User: Which surface of the target, a bacterial peptidase M48 domain-containing protein, does this 70-residue minibinder cover?

Target: MKFDHVFEYVEIESEYLKNILNDTLERISRYIDLEKLNLGPIKEMPTFSGEVAEVTENGWIVINSKQLQELEHHVAMAIIAHEIAHSYLEHYLDMMSDDGGLQNEKEADDQARKWGFDVDYFREVLGPPHSTEKLNNP

Starting binder: SERERLFEFLFFRRQLGRRLRRHGATLEDFERVIALVEAGDEEEARAYLARRNVRDPRVYVLFRRMMELN

Modelled complex:
Amino acid sequence: MKFDHVFEYVEIESEYLKNILNDTLERISRYIDLEKLNLGPIKEMPTFSGEVAEVTENGWIVINSKQLQELEHHVAMAIIAHEIAHSYLEHYLDMMSDDGGLQNEKEADDQARKWGFDVDYFREVLGPPHSTEKLNNP
Amino acid sequence: SERERLFEFLFFRRQLGRRLRRHGATLEDFERVIALVEAGDEEEARAYLARRNVRDPRVYVLFRRMMELN
């Protein structure tokens, strides 16, 4: 993987996921020095939440590459950028929020939009953030 | 797993160092805070950070997470 140094640790086998990450990080690099990302560790496995991807309270970026690869390339990039935004914004430190993480989701969407990703379309594909009834990230 | 806890600890340690540096902390300050985290001296770590005028709530979350992982 071309930019694996931005992550604390990399546990990825899928060539598909490596390519999506390379494309996504290359686009982000147009807006920010990648040395300033300081992202958490990343691994490839089914998520704890059941989502295609997530950032855990312990800072792991978790991606289900089998589910991700079923999506269009630009949608997959937007989903990855959204999770990178969570890590970049240090949302793993904010898991105790009163709104169950809803503000963090909006911030991550906004950051991914600033980086030029089509967040609005990925929300059409996957729907809005999960119910406020489960206010904490898993 | 113990391996995952190690990566989490090292990640939080790196983020703590970066934030302390942004608040003007020296390497000596960082090493002192790490020693207090490793000793489990939460009250002294809080007092030290307060004396150094570090008011960033994310710094306090970071050292607590590191103590939990230690």

Reply: The binder's first helix lies across the target's Tyr9, Pro41, Trp60 and Tyr92, with Glu8, Glu11 and Lys43 nearby. Its fourth helix meets the target's Leu93, beside acidic Glu90 and Asp94. All structures and effects here are computed predictions of the interface, not measurements.

User: What does E8D+F11M+R65I do to binding?

Reply: It sharply weakens predicted binding, and the complex can't be modelled reliably. In the starting design, binder Glu8 hydrogen-bonds to target Trp60, Phe11 nestles against target Leu39, Gly40, Pro41 and Tyr92, and Arg65 hydrogen-bonds to the backbone of target Glu57. Losing that broad aromatic contact could be costly, but the swaps can't be separated.

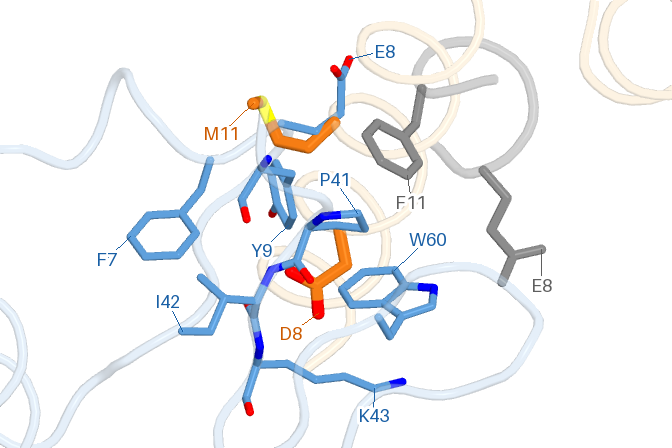
F11M and E8D overlaid on the starting pose near target Pro41 and Trp60, with old side chains gray, new ones orange and target residues blue. Only one of the repeated predictions is pictured each time, with dashes for its possible hydrogen bonds; the text counts only contacts that most of the models share.

User: What's the binding outcome of E8D+R58N+R65D?

Reply: A large predicted reduction, with no dependable pose. Binder Arg58 normally forms salt bridges with target Glu90 and Asp94, which neutral asparagine cannot do. Asp65 also brings negative charge toward target Glu57, so the fourth helix probably suits this acidic surface less well.

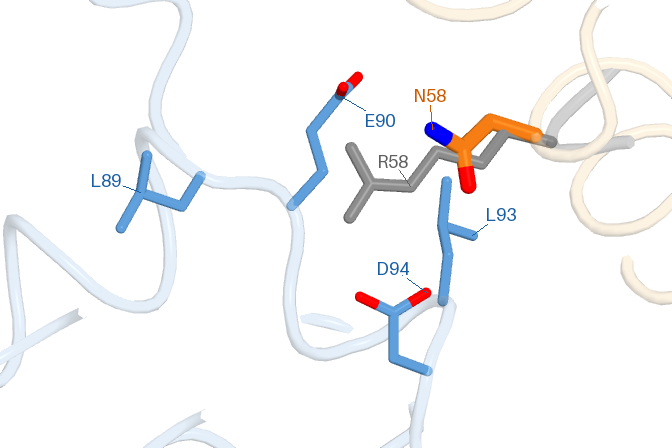
R58N overlaid on the earlier pose beside target Glu90, Leu93 and Asp94.

User: Gain, loss or no change from E4Y+F7M+R58E?

Reply: A predicted loss. Binder Tyr4 gives up the salt bridge to target Lys43, though it hydrogen-bonds to target Glu11 and still touches Trp60. Met7 keeps the phenylalanine's contact with target Tyr9 but not with Trp60. Glu58 puts a negative charge beside target Glu90 and Asp94, likely turning attraction into repulsion.

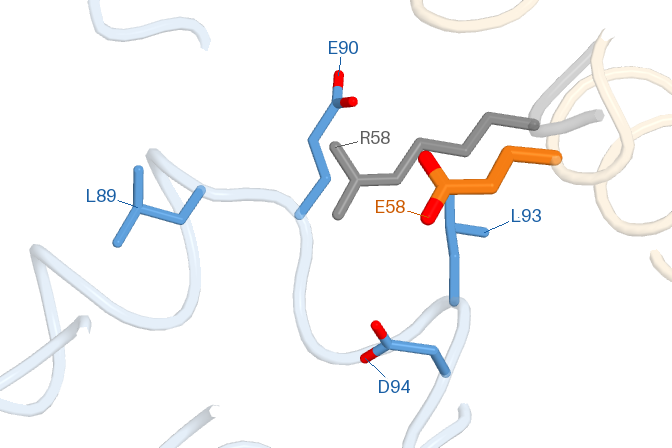
R58E beside target Glu90, Leu93 and Asp94.

User: Would F7P+L62M+R65W make the binder better?

Reply: Probably not; it looks far worse, and its placement is uncertain. Proline tends to disrupt helices, and here it replaces the binder ring resting against target Tyr9 and Trp60. The other swaps alter binder Leu62's contact with target Leu93 and put a bulky ring where Arg65 reaches the target backbone.

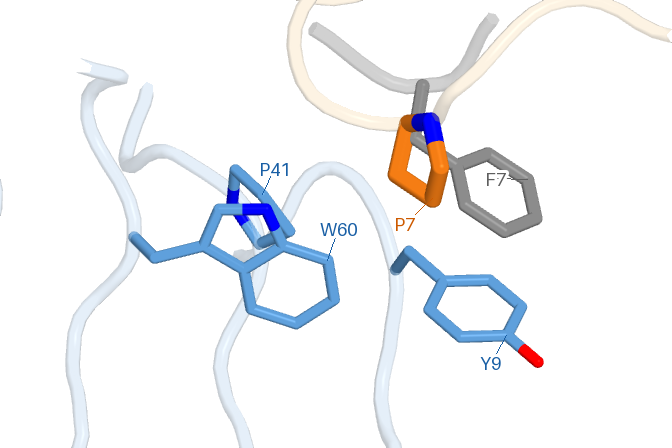
F7P near target Tyr9, Pro41 and Trp60.

User: What's the binding verdict on F12N+R19K+R58K?

Reply: Unfavorable: much weaker predicted binding, without a trustworthy pose. Binder Phe12 lies against target Asn58 and Tyr92, and small, polar asparagine would cover them poorly. The lysines retain positive charge, but may not reproduce the arginines' salt bridges to target Glu90 and Asp94.

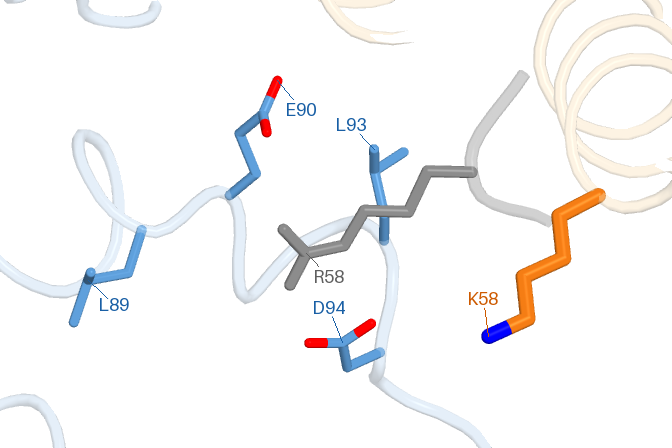
R58K overlaid on the earlier pose near target Glu90 and Asp94.

User: What does R58E+R65A do to binding?

Reply: It greatly weakens binding in the prediction, leaving the pose unresolved. The charge reversal at binder position 58 again confronts target Glu90 and Asp94, while alanine's side chain cannot hydrogen-bond to target Glu57. Together they plausibly strip the fourth helix of its polar anchors.

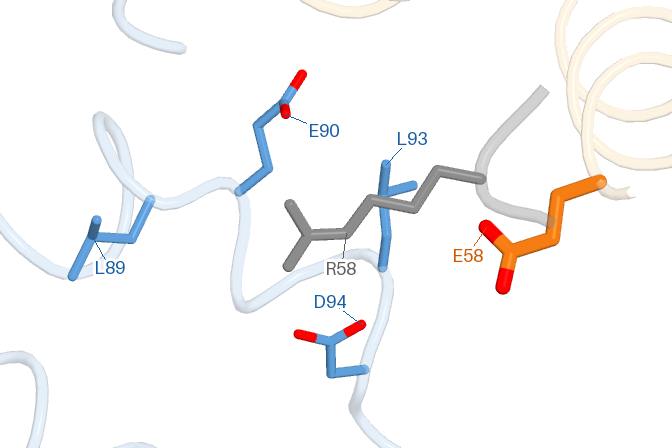
R58E overlaid on the earlier pose, facing target Glu90 and Asp94.

User: What's the binding outcome of E8M+L62Y?

Reply: A steep predicted reduction, with no reliable docking. Methionine is a poor substitute for binder Glu8 as a hydrogen-bond partner for target Trp60. Tyrosine may also be too bulky where binder Leu62 meets target Leu93. Either could be responsible.

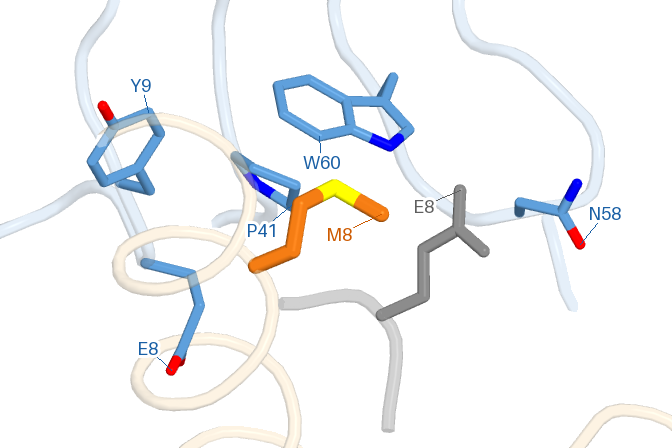
E8M overlaid on the earlier pose near target Asn58 and Trp60.

User: Gain, loss or no change from R19K+L62P?

Reply: A large predicted loss, and no settled pose. Proline at binder position 62 probably distorts the helix facing target Leu93. Lys19 could in principle keep the salt bridge to target Glu90, but this pairing doesn't reveal whether it is tolerated.

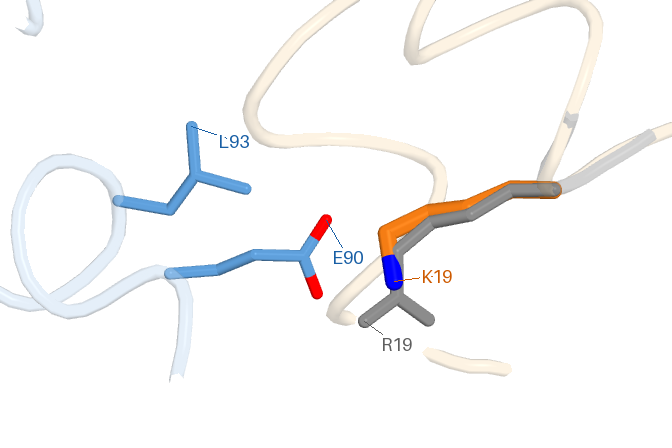
R19K overlaid on the earlier pose near target Glu90 and Leu93.

User: Would F7W+F12T make the binder better?

Reply: Probably not; it looks much worse, with no credible placement. Tryptophan may crowd the space binder Phe7 occupies against target Tyr9 and Trp60. Threonine offers far less surface than Phe12 to target Asn58 and Tyr92.

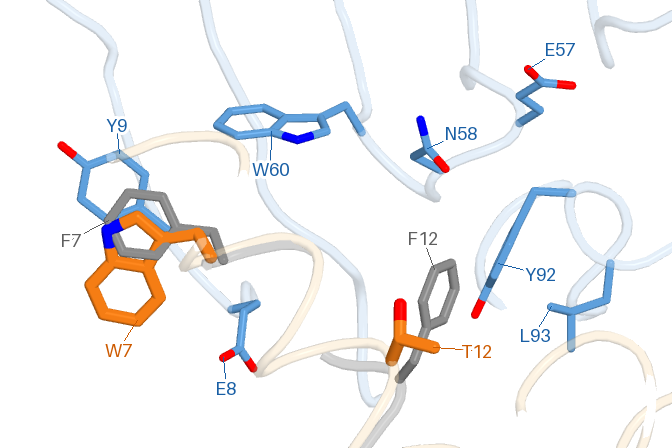
F7W and F12T near target Tyr9, Asn58, Trp60 and Tyr92.

User: What's the binding verdict on R65K+M67I?

Reply: Favorable: stronger predicted binding, so this becomes the current lead. Binder Lys65 preserves the hydrogen bond to target Glu57's backbone and adds contact with target Leu93, while binder Arg58 settles against Glu90. Position 67 has no persistent target contact before or after. Lysine is the more visible explanation, though Ile67 could help indirectly.

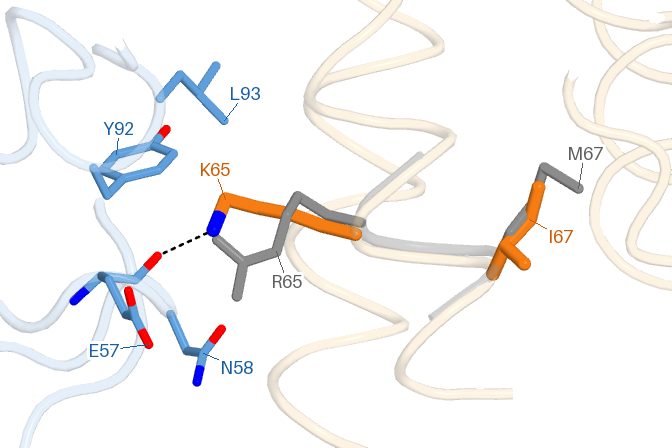
R65K and M67I, with target Glu57, Asn58 and Leu93.

User: What does F7Y+F12D+R14E do to binding?

Reply: Predicted binding falls far below the current lead's, and the pose becomes unreliable. Binder Arg14 pairs with target Glu8, so glutamate there invites repulsion. Asp12 puts a charge where a ring covered target Tyr92. Those changes obscure any effect of the added hydroxyl at binder position 7.

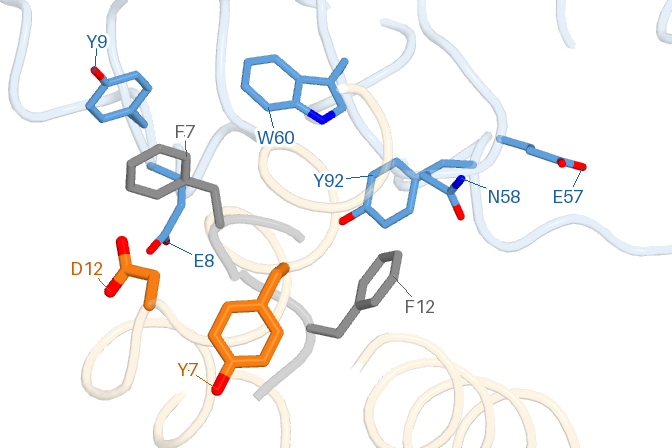
F12D and F7Y overlaid on the earlier pose near target Tyr9, Trp60 and Tyr92.

User: What's the binding outcome of V61L+L62H?

Reply: A major predicted reduction, with no convincing pose. Binder Val61 and Leu62 both touch target Leu93. A longer side chain at 61 and a polar ring at 62 may fit poorly around that hydrophobic residue.

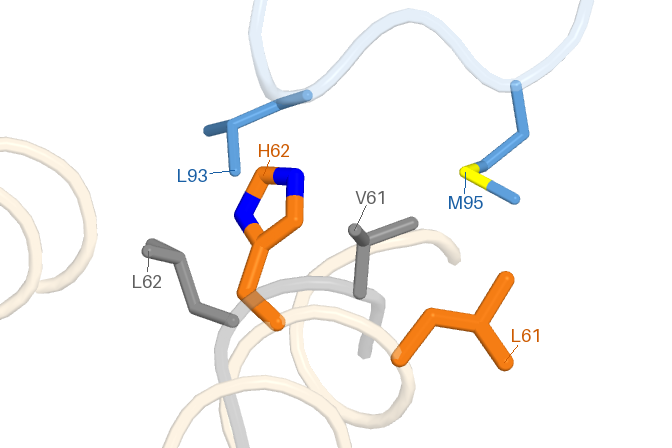
L62H and V61L overlaid on the earlier pose near target Leu93 and Met95.

User: Gain, loss or no change from R3Y+R14N?

Reply: A loss, as modelled. The binder's salt bridges from Arg3 to target Glu11 and from Arg14 to target Glu8 both become neutral hydrogen bonds. Position 3 also loses its bond to target Tyr9, and binder Phe7 slips off Trp60. New hydrogen bonds from binder Gln15 to target Asn38 and binder Arg18 to target Lys36's backbone apparently don't compensate.

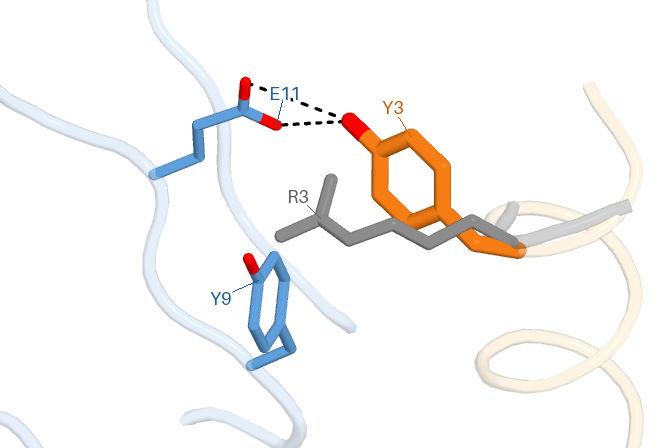
R3Y beside target Tyr9 and Glu11.

User: Would F11S+F12Y make the binder better?

Reply: Probably not; it looks far worse, and no pose is well supported. Serine is too small to replace binder Phe11 across the target's Leu39 to Pro41 loop and Tyr92. That seems the likelier problem, although Tyr12's extra hydroxyl could also interfere.

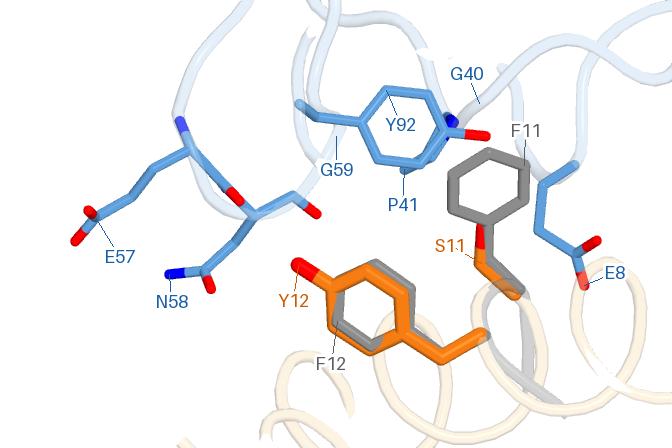
F11S and F12Y overlaid on the earlier pose near target Pro41, Asn58 and Tyr92.

User: What's the binding verdict on F11H+R14K+Q15V?

Reply: Unfavorable: much weaker predicted binding, in a different pose. Binder His11 still touches target Pro41 and hydrogen-bonds to target Glu8 and Asn58's backbone, but loses Leu39, Gly40 and Tyr92. Lys14 keeps the salt bridge to target Glu8, and Val15 rests against Tyr92, which Gln15 only grazed. That suggests polar bonds at position 11 substitute poorly for hydrophobic coverage.

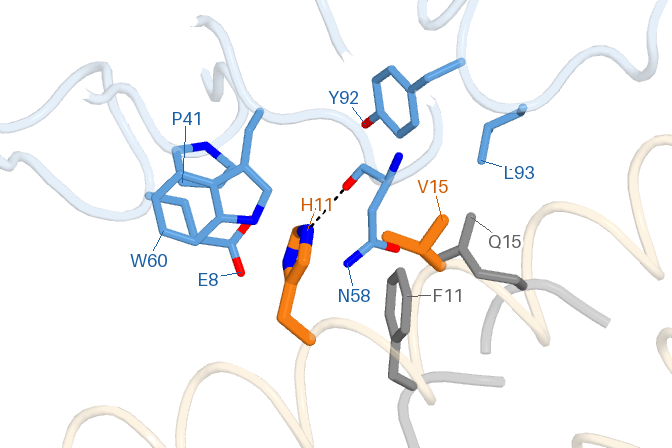
F11H and Q15V near target Glu8, Pro41 and Tyr92, with the old binder overlaid on the new pose.

User: What does F7I+L62A do to binding?

Reply: It strengthens predicted binding, and both swaps join the current lead. Binder Ile7 keeps target Tyr9 and Trp60 and also reaches Pro41, suggesting its branched shape fits well. Ala62 only brushes target Leu93, and binder Lys65 leaves that residue while forming a salt bridge with target Glu57. Meanwhile, binder Phe12 gains Leu93 and Gln15 gains Tyr92. The smaller alanine may let the helices resettle, but neither swap is tested alone.

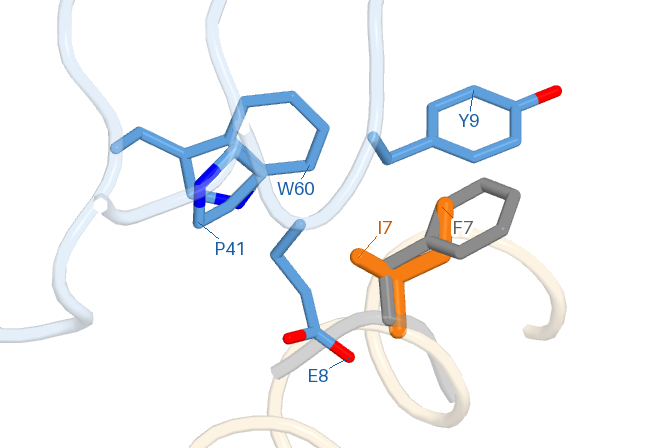
F7I among target Tyr9, Pro41 and Trp60.

User: What's the binding outcome of R14Y+A62E?

Reply: A large predicted reduction, with the placement in doubt. Tyrosine cannot keep binder Arg14's salt bridge to target Glu8. Glu62 brings charge next to target Leu93, on an already acidic surface, so both swaps are plausible liabilities.

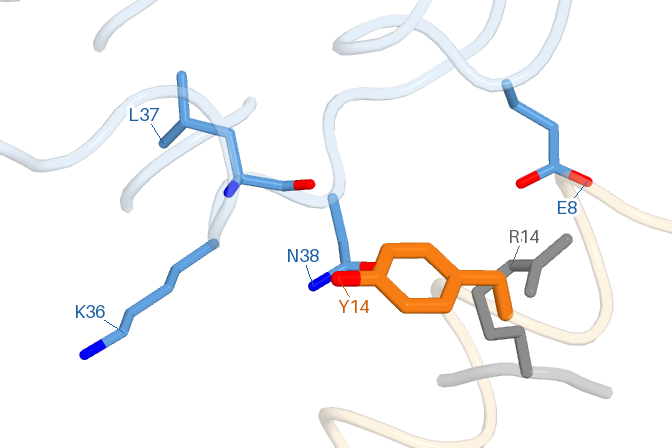
R14Y overlaid on the earlier pose near target Glu8 and Asn38.

User: Gain, loss or no change from E8T+L10R+Q15V?

Reply: A predicted gain, and all three swaps enter the current lead. Binder Leu10 hardly reached target Glu8, whereas Arg10 forms a salt bridge with it and hydrogen-bonds to its backbone. Val15 adds target Leu93 to the existing Tyr92 contact. Thr8 packs less against target Trp60 but keeps that hydrogen bond and the Asn58 contact. Binder Lys65 loses its Glu57 salt bridge, which the new contacts apparently outweigh. Val15 also appeared in a much weaker step, so its company matters.

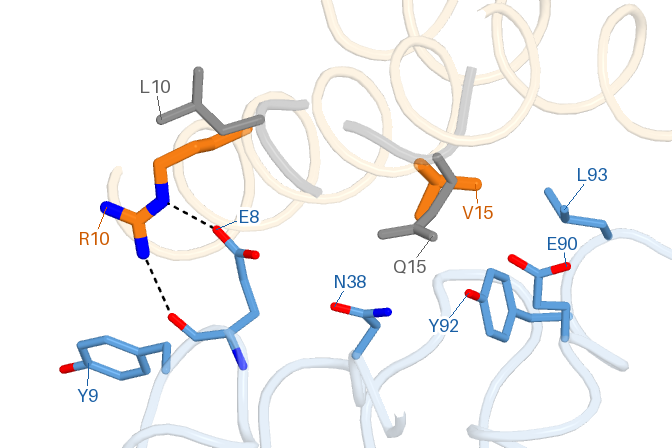
Q15V and L10R with target Glu8, Tyr92 and Leu93.

User: Which design comes out best overall?

Reply: The one carrying F7I+E8T+L10R+Q15V+L62A+R65K+M67I. It is predicted to bind far better than the start, with a confidently modelled interface.

Final binder: SERERLITFRFFRRVLGRRLRRHGATLEDFERVIALVEAGDEEEARAYLARRNVRDPRVYVAFRKMIELN

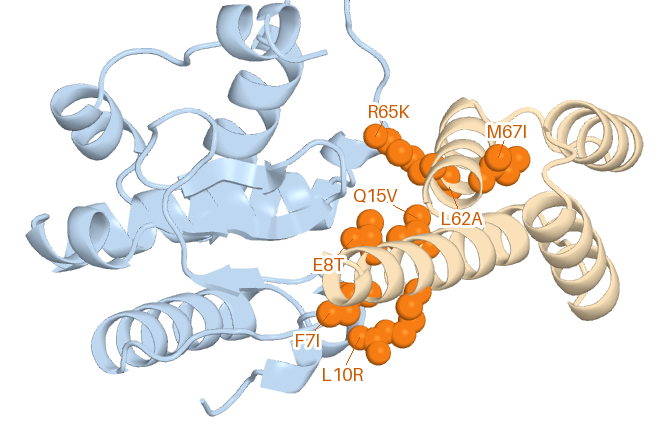
The whole final complex, with the target pale blue, the binder pale orange and side chains that differ from the start as orange spheres.

User: What does this target want from a binder?

Reply: The predictions favor a hydrophobic center bordered mostly by positive charge, though grouped swaps make individual preferences inferences.

In the center, they favor binder Ile7 against target Tyr9, Pro41 and Trp60, with Phe11 over the loop around Pro41 and Phe12 against Tyr92. Binder Val15 and Val61 help cover target Leu93, while position 62 can be as small as alanine. Binder Thr8 supplies a hydrogen bond to target Trp60.

Around the border, they favor binder arginines: 10 and 14 for target Glu8, 18, 19 and 22 for Glu90, and 58 for Glu90 and Asp94. Binder Arg3 meets target Tyr9, Lys65 reaches target Glu57's backbone, and acidic Glu4 pairs with target Lys43.

They argue against acidic side chains at binder positions 14, 58 and 65, small or polar replacements for Phe11 and Phe12, bulky rings or negative charge at 62, and proline in either contacting helix.